Mutating a nanobody against an Acidocella thioesterase superfamily protein

The nanobody covers a largely helical patch on a thioesterase superfamily protein from Acidocella, where charged side chains border hydrophobic ones and a loop runs toward the C-terminal end. Every structure and binding outcome here is predicted by computer, and none is measured.

Target sequence: MQLSDFPLKSHDKIRYSDVDRQGHVNNAVFVTYLETARTDLLEQIVPGFWDSAYGIVAARLELDYRAELFWPGIVETGTALASIGRTSMVIEQAMFQEGRLVAQAKTVLVLIDAKTHKPVPVPDDLRAKLMAFVRPSA

Starting nanobody: QVQLVESGGGLVQAGGSLRLSCVVSGSYGENSVVGWYRQAPGKQRELVAAINSAGTTYYVDSVKGRFTISKDNAKKTVYLQMNSLKPEDTADYFCNLFSVLGGAIDVWGQGTQVTVSS

In silico complex, binder last:
């Protein structure tokens, strides 16, 4: 598994404050790096999405820690869609530091009405664009 | 430069068939989607069907079972086979390429008119 296997690539600069007393990035911070990558995907598909009538909520996160992540440096995240449902989508992500796989994740996102917070169907135009980021099955 | 050229539109009687073609030229990312959209007079453009680089397809409910999207990679062409046509299918049909190569690529063709007479 490599970063190049993913249609969307992003990165974050690791902060000194991200490191815990044990000398590596706190496991909880990995969630923040994953979120940055997902918001980058949405911004590419729908510029201004975050000012739209829609919102996104995470319903489930499965996160596997594969290796430690260290300061200083960057973390690189690959992002792909695994599937697109009626109101939801499943996102696959992998995090790397200098080519070393540090984490893998699957996230279920639900599209909502920004005002009512109720789930809404993925609009056809958004669904079509999301199809560009579906990674073929291994 | 990416360019899309649609063809195959025309006048057809209800119940008839047409095949639209969208020829895609130029450089774009390996991960892409081509969509067929339509716009009737006074209406907003709406998705009809889409196909991604892996061959996965999507159809809106109004055309399921009647329309088929397909591609020929050698000819760089995406087809929309339209069967059992209805007067409400009358519209300008456009193809769209969405891809990412360094940045987002979102390119439209000029369209081809389909008119379905009753």
């Amino acid at each position: 598994m490599q970063l190049s296997d993913f249609p969307l690539k992003s990165h974050d600069k690791i902060r000194y404050s991200d490191v815990d007393r044990q000398g590596h990035v706190n496991n909880a911070v990995f969630v923040t790096y994953l979120e940055t990558a997902r918001t980058d995907l949405l911004e590419q598909i729908v510029p201004g999405f975050w000012d739209s009538a829609y919102g996104i909520v995470a319903a489930r996160l499965e996160l596997d820690y594969r290796a430690e992540l260290f300061w200083p440096g960057i973390v690189e995240t690959g992002t792909a869609l695994a599937s697109i449902g009626r109101t939801s989508m499943v996102i696959e992500q992998a995090m790397f530091q200098e080519g070393r796989l540090v984490a893998q994740a699957k996230t279920v996102l639900v599209l909502i009405d920004a005002k009512t917070h109720k789930p809404v169907p993925v609009p056809d135009d958004l669904r079509a664009k999301l199809m560009a980021f579906v990674r073929p099955s291994a | 430069q990416v360019q899309l050229v649609e063809s195959g539109g025309g006048l057809v009687q209800a119940g008839g068939s047409l095949r639209l073609s969208c020829v895609v030229s130029g450089s774009y990312g390996e991960n892409s989607v081509v969509g067929w959209y339509r716009q009737a007079p006074g209406k907003q453009r709406e998705l009809v069907a889409a196909i991604n680089s892996a061959g996965t397809t999507y159809y809106v409910d109004s055309v399921k079972g009647r329309f088929t999207i397909s591609k020929d990679n050698a000819k760089k062409t995406v087809y929309l086979q339209m069967n059992s046509l209805k007067p409400e299918d009358t519209a300008d049909y456009f193809c769209n390429l969405f891809s990412v190569l360094g940045g987002a690529i979102d390119v439209w063709g000029q369209g081809t008119q389909v008119t379905v007479s009753s």

Numbering is sequential along each chain and follows no antibody scheme. Mutated positions always belong to the nanobody. Each round is compared with the template, the best design so far, which is initially the starting nanobody.

Round 1. The variant with A to S at position 54 (CDR2) and D to E at position 106 (CDR3) is predicted to bind about as well as the template. A54 has no stable contact, and serine only grazes target P136. The longer E106 keeps the salt bridge to target K129, so the chemistry changes little. The template stays.

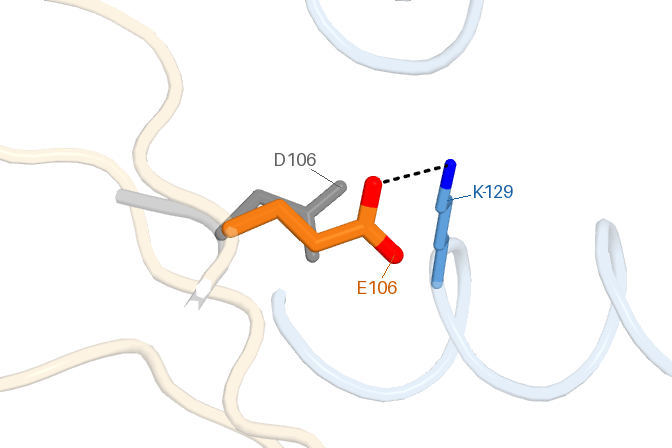
D to E at position 106 beside target K129, with the old side chain gray, the new one orange and target residues blue. Throughout, dashed lines are the polar contacts of just the one model drawn; the text follows the consensus of the predictions, so the two can differ.

Round 2. With A to L at position 50 and Y to I at position 58, both in CDR2, the predicted hold is far looser. In the template, both residues rest against target M131, while Y58 also lies against target R127 and hydrogen-bonds to target D124. The variant has no reliable pose to show which change is responsible, and it is dropped.

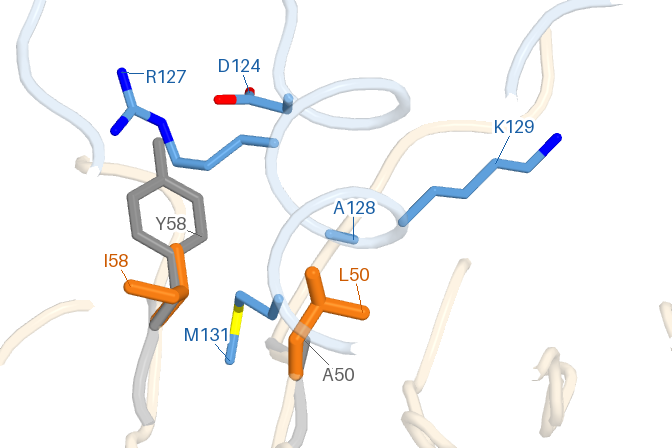
Y to I at 58 and A to L at 50, overlaid on the template's pose, with target D124, R127, A128, K129 and M131.

Round 3. A to W at position 50 with T to R at position 56, both in CDR2, is a large predicted loss for binding. A50 sits against target M131, which T56 only brushes. Tryptophan may crowd this spot, or arginine's charge may suit it poorly, but no dependable pose emerges to settle the question. Neither mutation is kept.

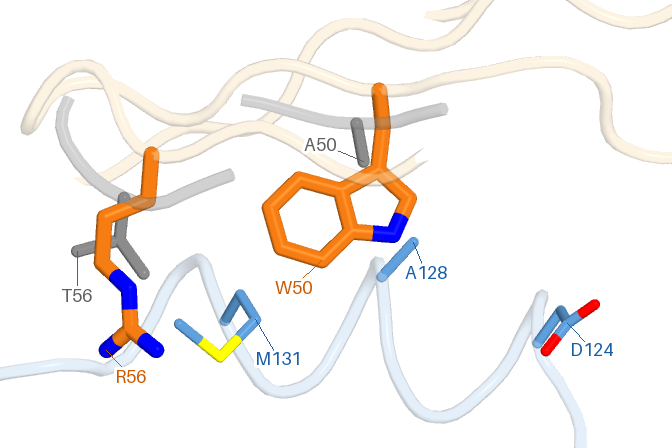
A to W at 50 and T to R at 56, with target D124, A128 and M131.

Round 4. The variant with V to R at position 33 (CDR1) and Y to L at position 58 is predicted to bind far worse. Valine touches target A128, M131 and A132; arginine hydrogen-bonds to the A128 backbone but leaves M131. L58 keeps target R127 and M131 but loses D124. Nanobody F98 also leaves target A132, and the salt bridge breaks, suggesting that a long side chain at 33 unsettles the fit. The template stands.

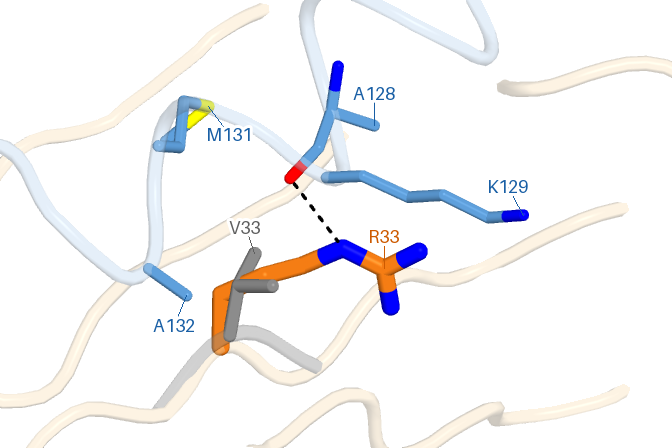
V to R at 33, with target A128, K129, M131 and A132.

Round 5. With T to M at position 57 (CDR2) and D to Y at position 106, the predicted hold is neither firmer nor looser. Either residue at 57 just skims target M131. Tyrosine replaces the salt bridge with packing against target K129, so an acid seems optional here. Nanobody N31 gains a hydrogen bond to the backbone of target P7, while nanobody V60 and F98 each lose some packing. Nothing is carried forward.

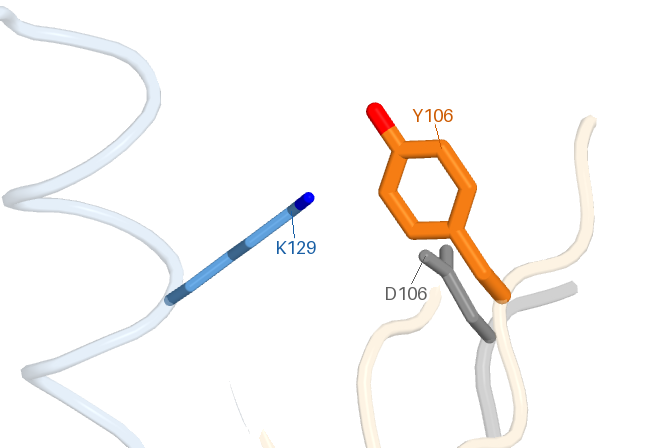
D to Y at 106, with target K129.

Round 6. F to I at position 98 (CDR3) with D to E at position 106 is a predicted loss for binding. The phenyl ring spans target I45, K129, A132 and F133, whereas isoleucine misses I45 and F133. E106 now hardly reaches K129. Since the round 1 variant tolerates glutamate, the missing ring is the likelier cause. The template is unchanged.

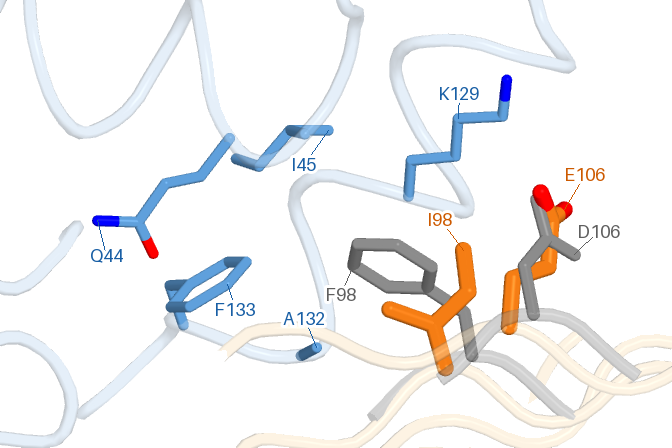
F to I at 98 and D to E at 106, with target Q44, I45, K129, A132 and F133.

Round 7. The variant with N to V at position 31 (CDR1) and A to I at position 50 is predicted to bind about equally well. V31 keeps target P7 and adds A132 and F133, while I50 keeps target M131 and adds A128. However, nanobody V33 and L47 lose A128, so the gains may be offset. Position 50 can evidently hold more than alanine in this pairing, but the template remains.

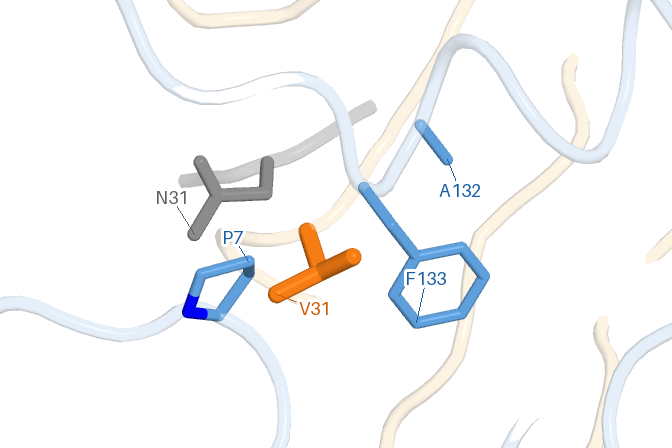
N to V at 31, with target P7, A132 and F133.

Round 8. With S to Y at position 32 (CDR1) and Y to E at position 58, the predicted hold is essentially unchanged. Position 32 stays at the fringe of target A132. E58 retains target M131 but loses D124 and R127, while nanobody V33 and F98 pick up target K129 and Q44, respectively. The tyrosine's hydrogen bond thus appears dispensable. Neither mutation is adopted.

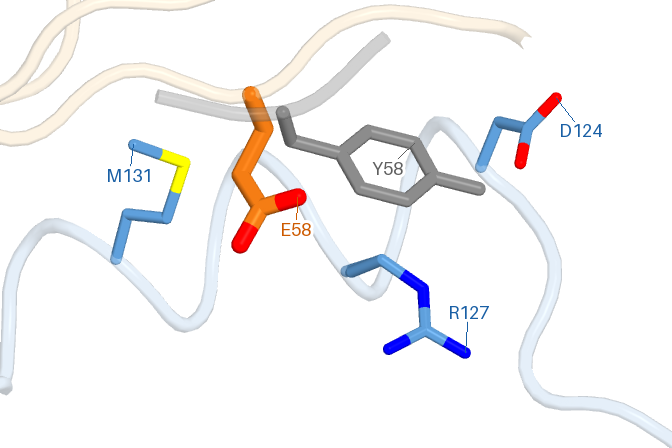
Y to E at 58, with target D124, R127 and M131.

Round 9. N to R at position 31 with N to H at position 52 (CDR2) is a loss for predicted binding. R31 still touches target P7, and histidine preserves asparagine's packing and backbone hydrogen bond at target M131. Only nanobody V33's contact with target A128 disappears, so the contacts do little to explain the decline. The template stays.

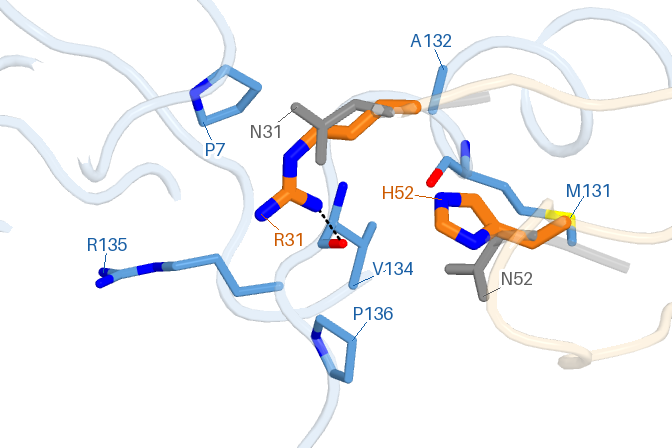
N to R at 31 and N to H at 52, with target P7, M131, A132, V134, R135 and P136.

Round 10. The variant with V to G at position 33 and D to E at position 106 is expected to bind worse. Glycine gives up valine's packing on target A128 and M131 and scarcely meets A132, which nanobody F98 also loses. The salt bridge survives, pointing to the space left at 33 as the probable cause. The variant is set aside.

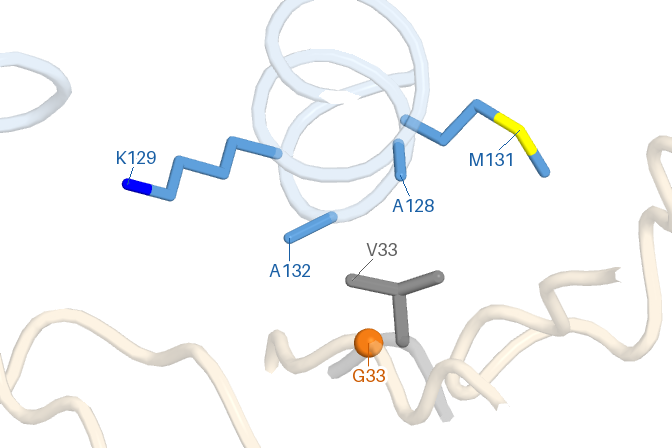
V to G at 33, with target A128, K129, M131 and A132.

Round 11. With A to V at position 50 and F to S at position 98, the predicted hold is much looser. No trustworthy pose is found. Small, polar serine is unlikely to cover the hydrophobic surface around target I45 and F133 as phenylalanine does. That fits round 6, although valine beside target M131 may contribute. Both mutations are discarded.

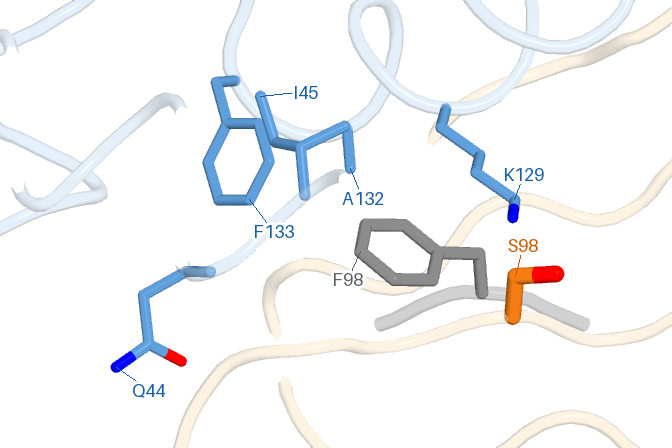
F to S at 98, with target Q44, I45, K129, A132 and F133.

Round 12. A to Y at position 54 with T to I at position 56 is a predicted gain for binding. Both positions previously offer little contact. Now Y54 lies against target R135 and P136, I56 meets P136, and nanobody N52 adds a hydrogen bond to the backbone of target V134. Covering the loop with aromatic and aliphatic surface plausibly outweighs the packing lost by nanobody V33 and V60. The pair enters the template.

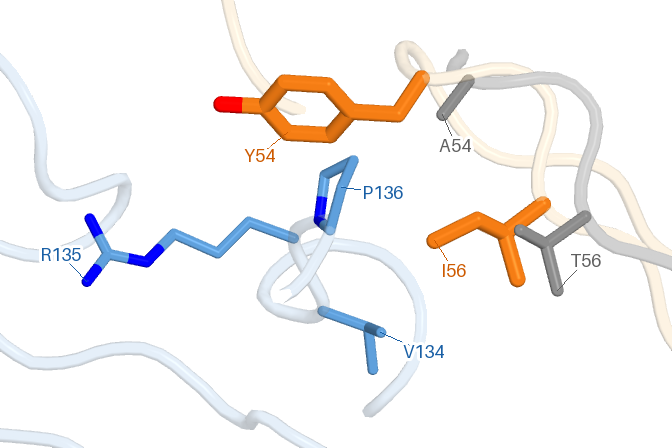
T to I at 56 and A to Y at 54, with target V134, R135 and P136.

Round 13. The variant with N to D at position 52 and Y to D at position 54 is predicted to bind far worse than this template. D52 touches target M131 but loses the hydrogen bonds to the M131 and V134 backbone, probably because a carboxylate cannot donate them. D54 trades packing on target R135 and P136 for a hydrogen bond to S137. Nanobody A50 and Y58 also slip off M131. The round 12 template stands.

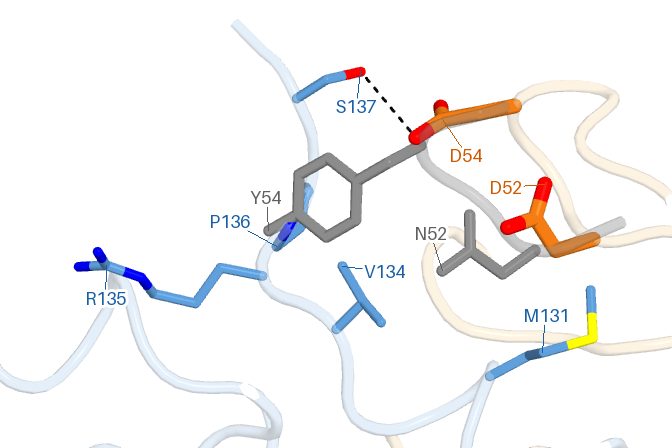
Y to D at 54 and N to D at 52, with target M131, V134, R135, P136 and S137.

Round 14. With V to T at position 33 and Y to W at position 58, the predicted hold is firmer. Threonine is about valine's size and, though it leaves target M131, adds hydrogen bonds to the backbone of target A128 and A132. W58 keeps the packing on target R127 and M131. It loses the hydrogen bond to target D124, but the backbone of nanobody L47 forms one. The two mutations share the credit and join the template.

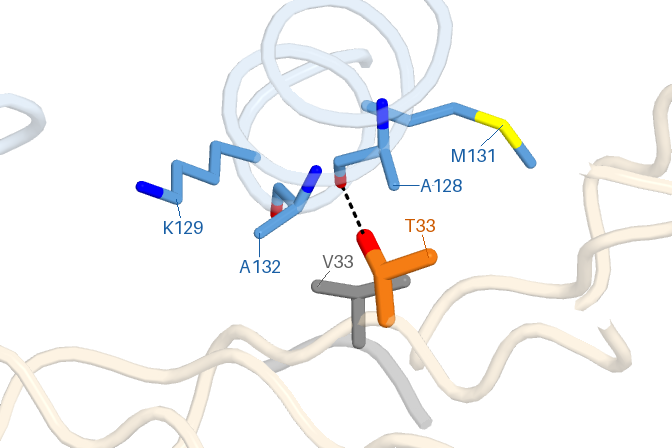
V to T at 33, with target A128, K129, M131 and A132.

Round 15. N to I at position 31 with N to L at position 52 is a large loss for computed binding. The template's N31 touches target P7 and F133, and its N52 hydrogen-bonds to the backbone of target M131 and V134. The variant cannot be placed reliably. Leucine's inability to form those bonds is the stronger suspect, since round 7 tolerates valine at 31. The template is retained.

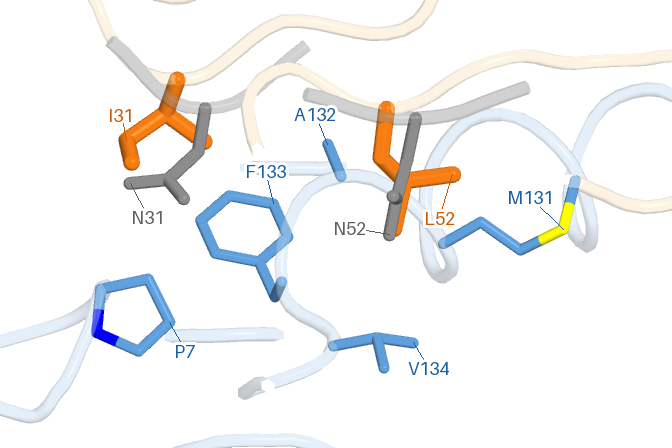
N to I at 31 and N to L at 52, with target P7, M131, A132, F133 and V134.

Round 16. The variant with N to M at position 52 and V to I at position 100 (CDR3) is predicted to bind much worse, again without a credible pose. Isoleucine modestly enlarges the valine that meets target Q44 and F133, while methionine removes the hydrogen-bonding amide at 52. The latter seems more costly, though neither is tested alone. Neither is kept.

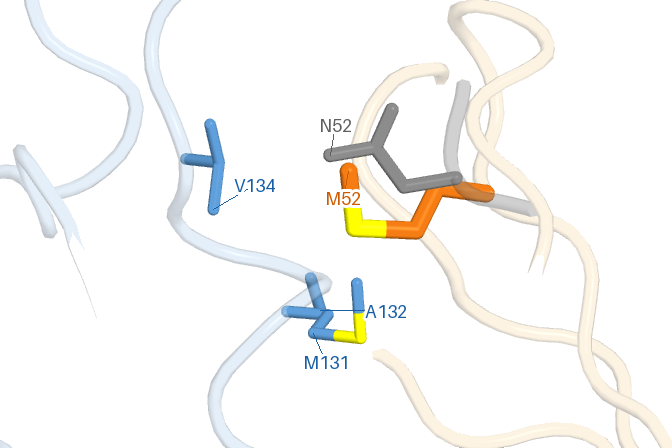
N to M at 52, with target M131, A132 and V134.

The best design is the round 14 template, carrying T33, Y54, I56 and W58. Its interface is confidently modelled, and it is predicted to bind far better than the starting nanobody.

Final nanobody: QVQLVESGGGLVQAGGSLRLSCVVSGSYGENSTVGWYRQAPGKQRELVAAINSYGITWYVDSVKGRFTISKDNAKKTVYLQMNSLKPEDTADYFCNLFSVLGGAIDVWGQGTQVTVSS

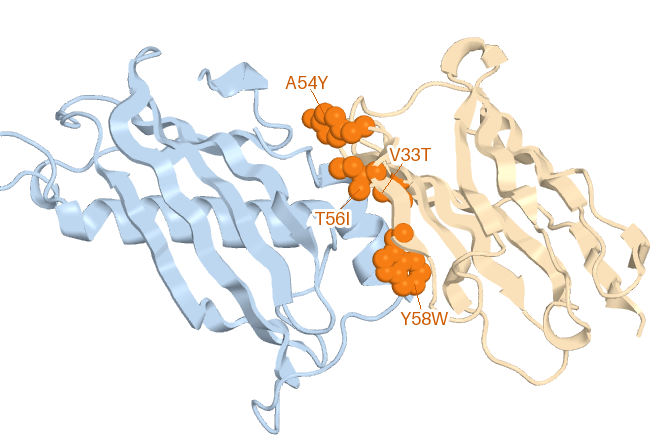
The whole final complex, with the target pale blue, the nanobody pale orange and side chains that differ from the start as orange spheres.

On this target, the predictions favor compact polar residues that reach the backbone, surrounded by hydrophobic packing. Nanobody T33 hydrogen-bonds to target A128 and A132, and nanobody N52 to target M131 and V134. Aromatic rings suit position 98 against target I45, K129 and A132, and position 58 against target R127 and M131. Tyrosine at 54 with isoleucine at 56 covers the target loop from V134 to P136. Position 106 appears more forgiving, accepting an acid or tyrosine beside target K129.

Although every mutation is tested with a partner, the predictions argue against replacing N52, shrinking F98, or putting glycine or arginine at 33. They also disfavor the variants with leucine or isoleucine at 58, and most of those with a larger residue at 50, isoleucine being the exception.